# A nanobody against an SDR family oxidoreductase

The target is an oxidoreductase of the short-chain dehydrogenase/reductase (SDR) family from Pseudomonadota, and the sequence used may represent only part of the protein. Its site combines helical surfaces, a strand and neighboring loops, with hydrophobic side chains lying among charged ones. The binder is a 122-residue nanobody with three variable loops, CDR1 to CDR3.

Target sequence: MPGAGIYAATKSALLAIMRTLAVECGPRGIRVNAVSPGVILTPMAASALPKDTVNALASRSLLQRNGVPDDISGTVAWLLSDDASYVTGQEIMVDGCFNIGGMRQ

Starting nanobody: QVQLQESGGGLVQAGGSLRLSCAVSGSISSDNIFGWYRQAPGKQREFVASIFSNGGTAYRDSVKGRFTISRDNAKNTVYLQMNSLKPEDTAVYYCNAAPVFGFIIIAGDRYWGQGTQVTVSS

Here is the predicted structure of the unmutated complex.
């Protein structure tokens, strides 16, 4: 895909920034993480796409469904909470394991 | 440089409702995560609800179905609608903003308001 190299480089830079912030902020007890979403469809976006497209995307995740915004917000709320008190410097994939599911195409 | 001012607290009977408001000013970004936290006397501040730029929300389990967080971008205001209030909801409620840089989440560099007291009598 055109632009894939630029996208990958940009994501790598943001993750490096995240890790550097985690190192610098750790002694102050401030945790820093990144959330990488998979396919996330609002109900409006899902209804605007052909059914075969929505179903094909869903089948590529191990959870056999597309994500919704609440799937991301729950993980982010957890990362912001004291329940994640020992989690820092991490990229958290919230994607229903889309990459592995996609390999089964 | 985000400034937050809570209002709408007060005394209410169990089973009643209150709507808290958080006026947001300063360097406002649609990417900020806004939330409500609460702190009862002698307890640690705890998460109540959050709202994200993509419309997603998250709630503490004990308030799900009773509390609703919302945002009015035209008024730069975040709301917490609190229904079916219980005495254990008694606390000082704080609004906050957590900055977001792309998908990077910083769990301690936040902007906090002054708090508003909510007291629920039995």
């Amino acid at each position: 895909m055109p632009g894939a190299g630029i996208y990958a480089a940009t994501k790598s830079a943001l993750l490096a920034i995240m890790r550097t912030l985690a190192v610098e902020c750790g002694p102050r007890g401030i945790r820093v993480n990144a959330v990488s979403p998979g396919v996330i469809l609002t109900p409006m976006a899902a209804s605007a796409l052909p059914k075969d497209t929505v179903n094909a995307l869903a089948s590529r995740s191990l959870l056999q469904r597309n994500g919704v915004p609440d799937d991301i917000s729950g993980t982010v709320a957890w990362l912001l909470s004291d329940d994640a008190s020992y989690v820092t410097g991490q990229e958290i994939m919230v994607d229903g394991c889309f990459n592995i599911g996609g390999m089964r195409q | 440089q985000v400034q937050l001012q809570e209002s709408g607290g007060g005394l209410v009977q169990a089973g009643g409702s209150l709507r808290l408001s958080c006026a947001v000013s300063g360097s406002i970004s649609s990417d900020n995560i806004f939330g409500w936290y609460r702190q009862a006397p002698g307890k640690q501040r705890e998460f109540v609800a959050s709202i994200f730029s993509n419309g997603g929300t998250a709630y503490r389990d004990s308030v799900k179905g009773r509390f609703t967080i919302s945002r009015d971008n035209a008024k730069n205001t975040v709301y917490l609608q609190m229904n079916s209030l219980k005495p254990e909801d008694t606390a000082v409620y704080y609004c906050n903003a957590a900055p977001v840089f792309g998908f990077i989440i910083i769990a301690g560099d936040r902007y906090w308001g002054q708090g508003t007291q909510v007291t629920v009598s039995s």

Residues are numbered sequentially along each chain, not by an antibody scheme. All structures and outcomes here are computed, and none has been tested in the laboratory. Each design edits the incumbent, the best nanobody so far, and is compared with it. The first incumbent is the starting nanobody, which cannot be placed reliably on the target.

## 1. Position 33

Valine in place of Ile33, in CDR1, leaves predicted binding about the same. The valine rests against target Leu80, a natural hydrophobic partner, but the isoleucine has no dependable contacts to compare. The edit is not kept.

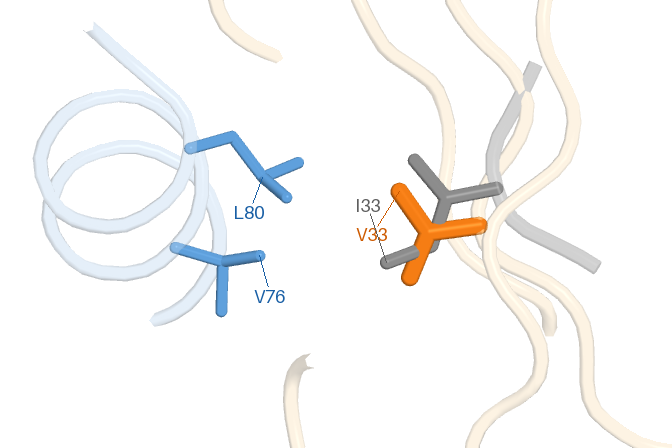
Valine in place of Ile33 near target Val76 and Leu80, with the old side chain gray, the new one orange and target residues blue. Each close-up shows one of several predicted models, with close polar atoms joined by dashes; the text goes by what most predictions agree on, which may be fewer bonds.

## 2. Positions 56, 105 and 106

Lysine in place of Gly56 in CDR2, with leucine in place of Ile105 and proline in place of Ile106 in CDR3, is predicted to impair binding. Neither this design nor the incumbent has a trustworthy placement, so contacts cannot explain the difference. All three edits are dropped.

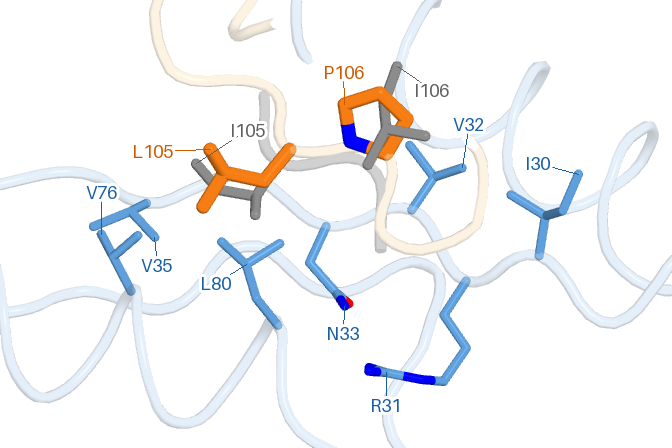
Leucine in place of Ile105 and proline in place of Ile106, with target Ile30 to Asn33, Val35 and Leu80.

## 3. Positions 103 and 106

With isoleucine in place of Phe103 and alanine in place of Ile106, both in CDR3, the nanobody is predicted to bind far more tightly. A defined complex emerges. Ile103 nestles against target Leu14 and Ala34 and forms a backbone hydrogen bond with Val35, while Ala106 grazes target Ile30, Arg31, Val32 and Leu80.

The backbones of binder residues 105 and 107 also bond to those of target Asn33 and Arg31. This alternating pattern suggests that CDR3 lies alongside the target strand as in a β-sheet. Isoleucine suits that geometry, although the gain cannot be assigned to either edit alone. This design becomes the incumbent.

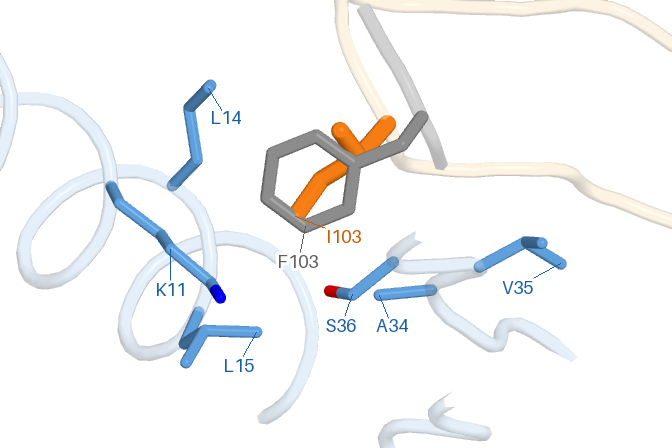
Isoleucine in place of Phe103, with target Leu14, Leu15, Ala34 and Val35.

## 4. Positions 58 and 101

Arginine in place of Ala58 in CDR2 and isoleucine in place of Phe101 in CDR3 make a poorer predicted binder. Where the alanine brushes target Asp70 and Ser73, the arginine lies against Ser73, Gly74 and Ala77. Ile101 loses the phenylalanine's light contact with target Leu14.

Some contacts form elsewhere, but framework Tyr37 and Phe47 both lose their hold on target Ala77. The long arginine may be crowding them away from that helix. Neither edit is kept.

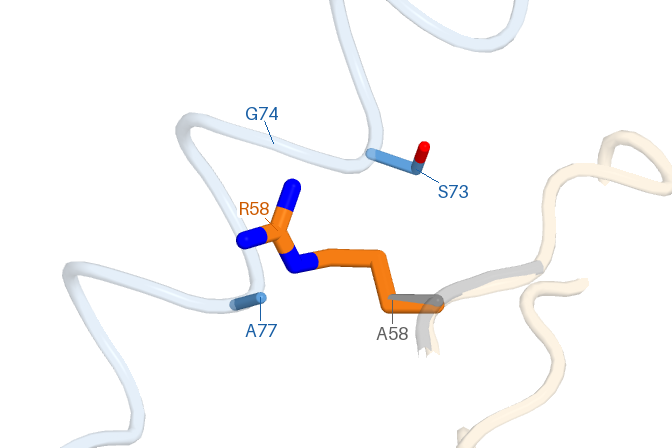
Arginine in place of Ala58 by target Ser73, Gly74 and Ala77, with the old binder laid onto the new pose.

## 5. Position 107

Threonine in place of Ala107, in CDR3, is predicted to weaken binding. It preserves the backbone bond to target Arg31 and the contact with Leu80, and adds packing and further hydrogen bonding with Arg31.

The costs appear elsewhere: binder Tyr37 loses its hydrogen bond to target Ala77, Ala98 leaves target Leu80, and Ile105 leaves target Val35. In this setting, those losses seem to outweigh the gains. The incumbent stands.

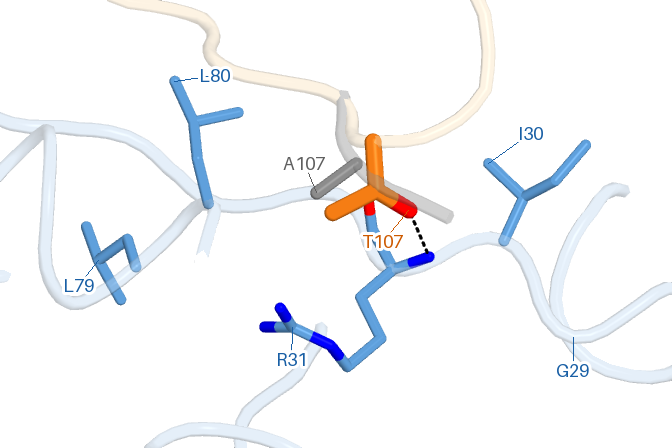
Threonine in place of Ala107, with target Ile30, Arg31 and Leu80.

## 6. Position 58

Arginine in place of Ala58, now alone, is predicted to be severely damaging. The alanine's glancing contacts with target Asp70 and Ser73 give way to a complex that cannot be modelled with confidence. Despite the nearby acid, there is apparently little room for arginine. The contacts do not show why design 4 suffers less. The edit is discarded.

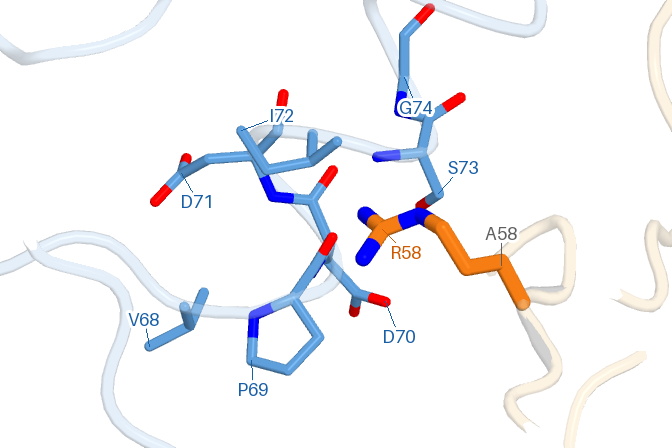
Arginine in place of Ala58 near target Asp70 and Ser73, with the variant laid onto the earlier design's pose.

## 7. Positions 106, 107 and 109

Valine in place of Ala106, threonine in place of Ala107 and tryptophan in place of Asp109, all in CDR3, give a much poorer predicted binder. Val106 settles against target Val32, and Thr107 again adds interactions with Arg31. Trp109 removes a like-charge encounter with target Asp82 but only skims Ile30.

These changes look reasonable locally, yet binder Tyr37 and Phe47 part from target Ala77, and binder Arg110 from target Ile30. The loss of framework support may again matter. None of the edits is retained.

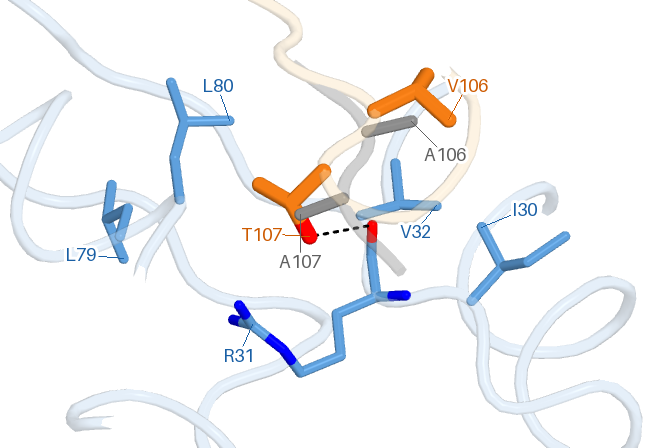
Valine in place of Ala106 and threonine in place of Ala107, with target Ile30, Arg31, Val32 and Leu80.

## 8. Position 103

With lysine in place of Ile103, the nanobody is predicted to bind far more weakly. No credible arrangement replaces the isoleucine's packing against target Leu14 and Ala34 and its backbone bond to Val35. Putting a charge among these nonpolar residues probably costs hydration without compensation. Ile103 stays.

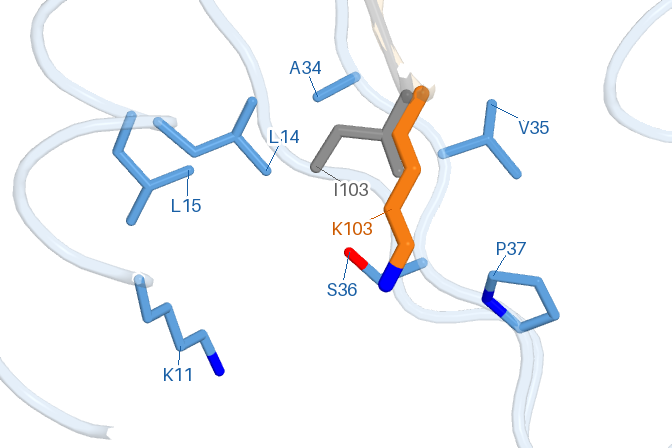
Lysine in place of Ile103, with target Lys11, Leu14, Ala34 and Val35.

## 9. Positions 105 and 107

Glutamate in place of Ile105 and aspartate in place of Ala107 are predicted to impair binding greatly. The original residues pair with the target strand while covering target Val35, Val76 and Leu80, whereas the acidic variant has no reliable placement. Carboxylates are plausibly ill suited to this greasy surface, even with target Arg31 nearby. Both edits are dropped.

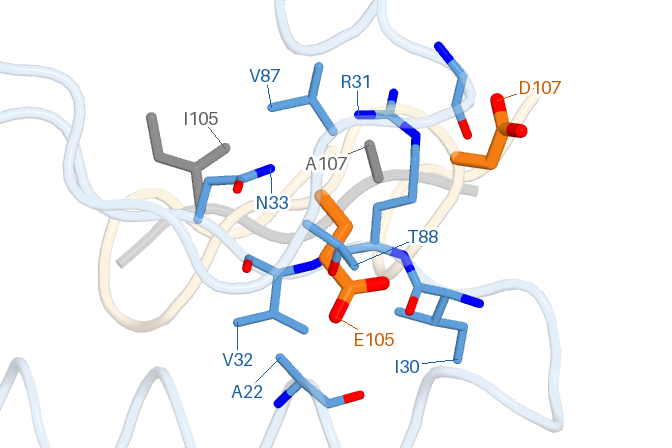
Glutamate in place of Ile105 and aspartate in place of Ala107 near target Arg31 and Asn33, with the variant laid onto the earlier design's pose.

## 10. Positions 58 and 107

Arginine in place of Ala58 combined with threonine in place of Ala107 yields a far poorer predicted binder. The complex becomes uncertain, including the alanines' former contacts with target Asp70, Ser73, Arg31 and Leu80. Each edit is unfavorable alone, and neither rescues the other. The incumbent is unchanged.

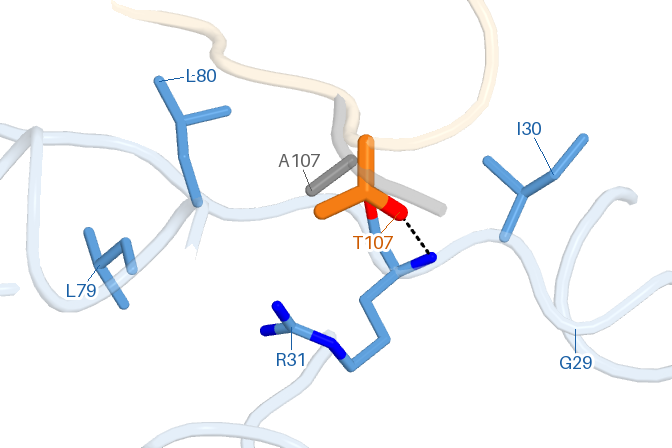
Threonine in place of Ala107, with target Arg31, Leu79 and Leu80.

## 11. Positions 96, 106 and 107

Arginine in place of Asn96, methionine in place of Ala106 and threonine in place of Ala107, all in CDR3, are together predicted to improve binding. Asn96 only grazes target Leu80, whereas the longer arginine lies against it and hydrogen-bonds to its backbone. The flexible, nonpolar Met106 turns light contacts with target Ile30 and Val32 into firm packing.

Thr107 keeps the backbone bond and Leu80 contact and also leans on target Arg31. Binder Ile105 loses target Val76, but the framework contacts survive. Since threonine alone is unfavorable, the gain presumably depends on one or both of its companions. All three edits enter the new incumbent.

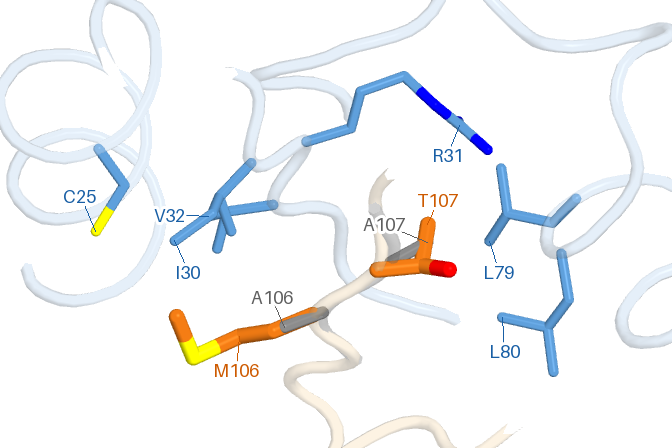
Methionine in place of Ala106 and threonine in place of Ala107, with target Ile30, Arg31, Val32 and Leu80.

## 12. Position 107

Serine in place of Thr107 is predicted to be tolerated, with little change in binding. The backbone bond to target Arg31 persists, and packing against Arg31 and Leu80 is exchanged for another hydrogen bond to Arg31. Threonine's methyl group thus seems dispensable. With no clear gain, Thr107 remains.

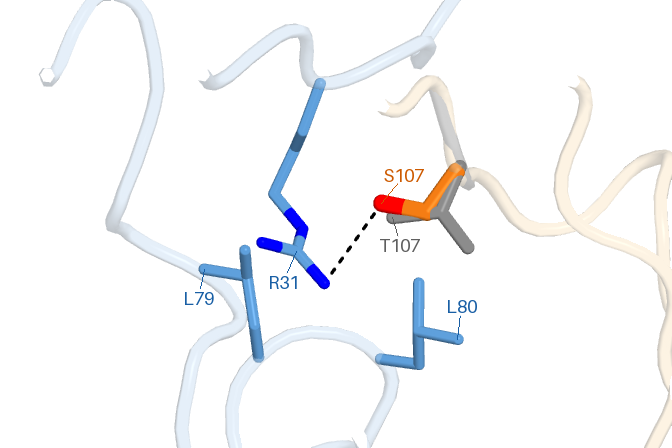
Serine in place of Thr107, with target Arg31, Leu79 and Leu80.

## 13. Positions 96, 104 and 107

Isoleucine in place of Arg96, valine in place of Ile104 and leucine in place of Thr107 are predicted to be highly damaging. The nanobody no longer docks convincingly. Isoleucine cannot make the arginine's hydrogen bond to target Leu80, valine shortens a CDR3 side chain that meets target Leu14, Ile17 and Met18, and leucine adds bulk beside target Arg31. Any of these could contribute, and none is kept.

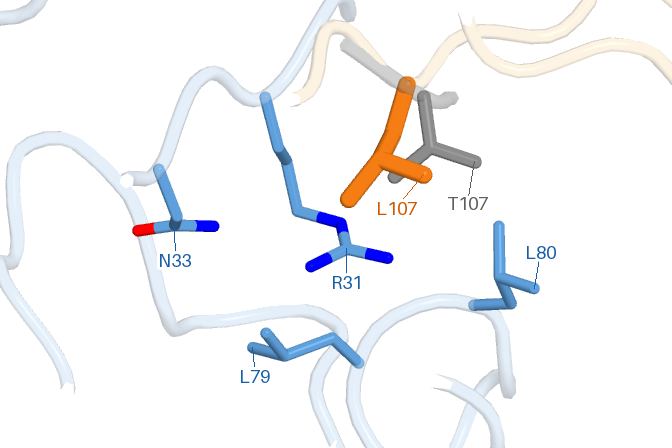
Leucine in place of Thr107, with target Arg31, Asn33 and Leu80.

## 14. Position 103

Valine in place of Ile103 gives a nanobody predicted to bind more weakly. The backbone bond to target Val35 survives, but the packing against Leu14 and Ala34 disappears. Valine suits a strand yet is one carbon smaller, which suggests that reach matters as well as hydrophobicity. The incumbent keeps isoleucine.

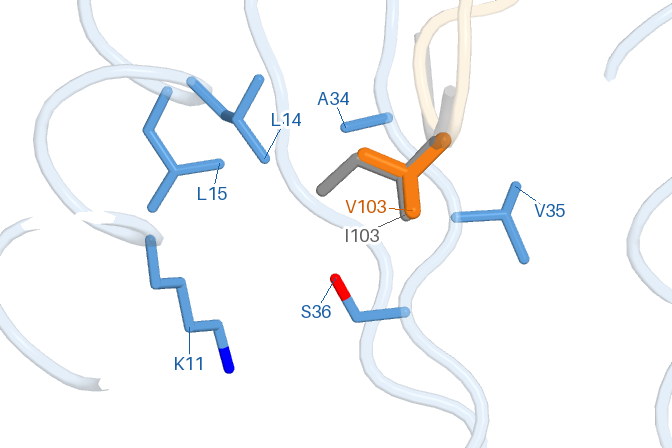
Valine in place of Ile103, with target Leu14, Ala34 and Val35.

## 15. Position 96

Alanine in place of Arg96 is predicted to impair binding severely. A methyl group cannot reproduce the arginine's reach or its hydrogen bond to target Leu80, and the whole placement becomes doubtful. This single edit points to Arg96 as an anchor of the incumbent, and it is retained.

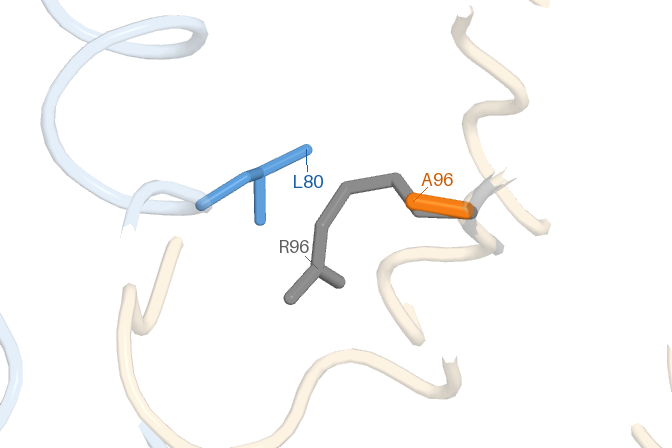
Alanine in place of Arg96 near target Leu80, with the variant laid onto the earlier design's pose.

## 16. Positions 103 and 106

Glycine in place of Ile103 and phenylalanine in place of Met106 make a much poorer predicted binder. The nanobody shifts on the target. Gly103 merely brushes target Val35 and Pro37, without the backbone bond, and Phe106 meets Leu14 and Met18 instead of Ile30 and Val32.

Binder Phe52 gains contacts, but Tyr37 loses its bond to target Ala77 and Arg45 its salt bridge with target Asp82. The ring may be moving toward space that glycine vacates, pulling the loop out of register. Both edits are rejected.

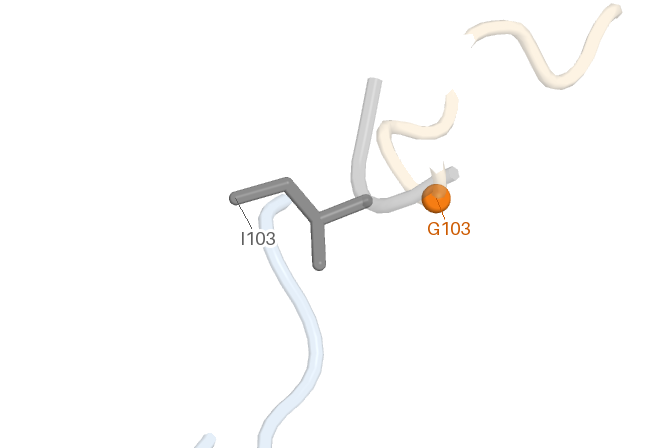
Glycine in place of Ile103, with the old binder laid onto the new pose.

## 17. Position 33

Valine in place of Ile33, tried on the present incumbent, is predicted to weaken binding greatly. The isoleucine contacts target Leu80, while the valine meets Val76 instead. Binder Ala58 and Ile105 gain contacts, but binder Arg110 and Tyr111 both leave target Ile30.

The same edit is neutral in design 1, perhaps because that incumbent has no settled interface to disturb. Ile33 stays.

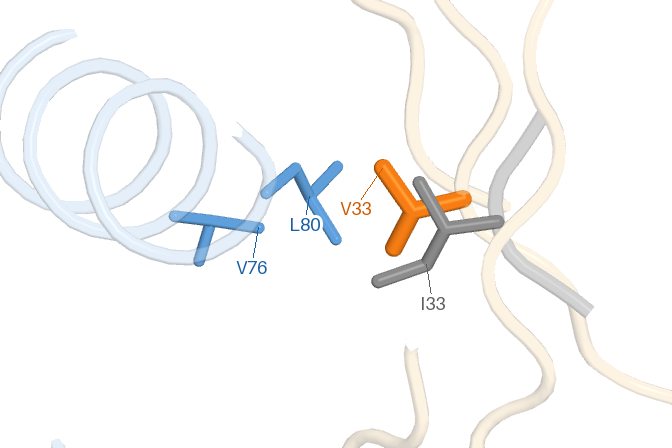
Valine in place of Ile33, with target Val76 and Leu80.

## 18. Position 105

With serine in place of Ile105, the nanobody is predicted to bind much more weakly. The isoleucine pairs with the backbone of target Asn33 and covers Val35, while the variant finds no dependable fit. Serine could in principle make the same backbone bond, so the pairing probably needs hydrophobic support. The edit is dropped.

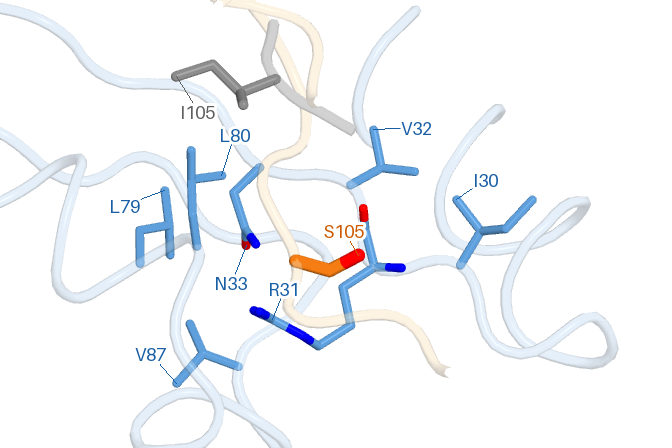
Serine in place of Ile105 near target Val32, Asn33 and Leu79, with the variant laid onto the earlier design's pose.

## 19. Position 99

Leucine in place of Pro99, in CDR3, is predicted to be advantageous. Neither residue makes lasting contact with the target. Elsewhere, binder Tyr37 gains target Leu80, Thr107 and Tyr111 lose packing against target Arg31 and Ile30 respectively, and binder Arg96 approaches the like-charged Arg31.

These changes do not readily explain the gain. Removing proline's ring may let the loop adopt its bound shape more easily. This design becomes the incumbent.

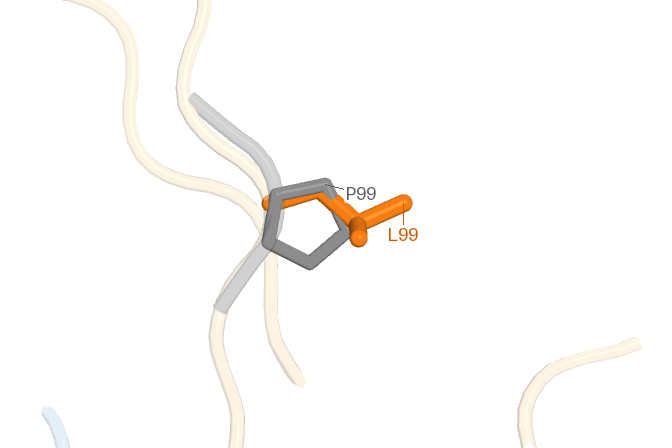
Leucine in place of Pro99, with no target residue close enough to be drawn.

## What this target wants from a binder

Design 19 is the best overall. It carries Arg96, Leu99, Ile103, Met106 and Thr107, has a confidently modelled interface, and is predicted to bind far more tightly than the starting nanobody.

Final nanobody: QVQLQESGGGLVQAGGSLRLSCAVSGSISSDNIFGWYRQAPGKQREFVASIFSNGGTAYRDSVKGRFTISRDNAKNTVYLQMNSLKPEDTAVYYCRAALVFGIIIMTGDRYWGQGTQVTVSS

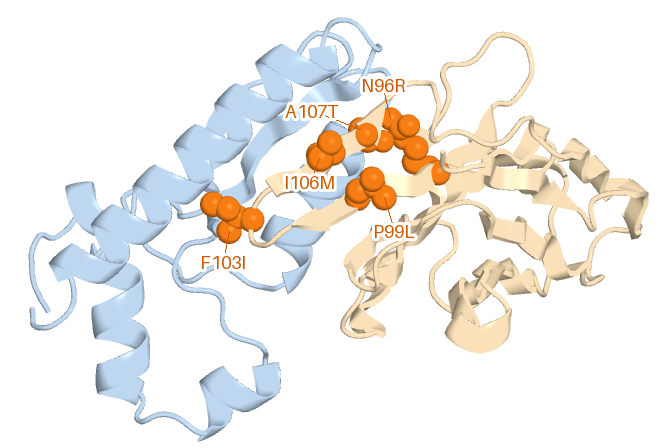
The final complex, with the target pale blue, the binder pale orange and the side chains that differ from the start as orange spheres.

The predictions favor a CDR3 that pairs with the target strand, joining binder residues 103, 105 and 107 to target Val35, Asn33 and Arg31. Hydrophobic side chains support the pairing: Ile103 against target Leu14 and Ala34, Ile104 against Leu14, Ile17 and Met18, Ile105 against Val35 and Leu79, and Met106 against Ile30 and Val32. In the improved loop, position 107 accepts threonine or serine, and leucine is preferred to proline at 99.

They also favor a firm hold on the target helix ending at Leu80. Binder Arg96 bonds to that residue's backbone, while Tyr37, Phe47, Phe52 and Ala98 lie along the helix. Salt bridges from binder Arg45 to target Asp82 and from binder Lys64 to target Asp70 flank this patch.

The changes to avoid, on these predictions, are charged or smaller side chains at binder positions 103 and 105, arginine at 58, and shortening Arg96 or Ile33 once the interface has formed. New local contacts tend not to pay when the framework loses its hold on target Ala77.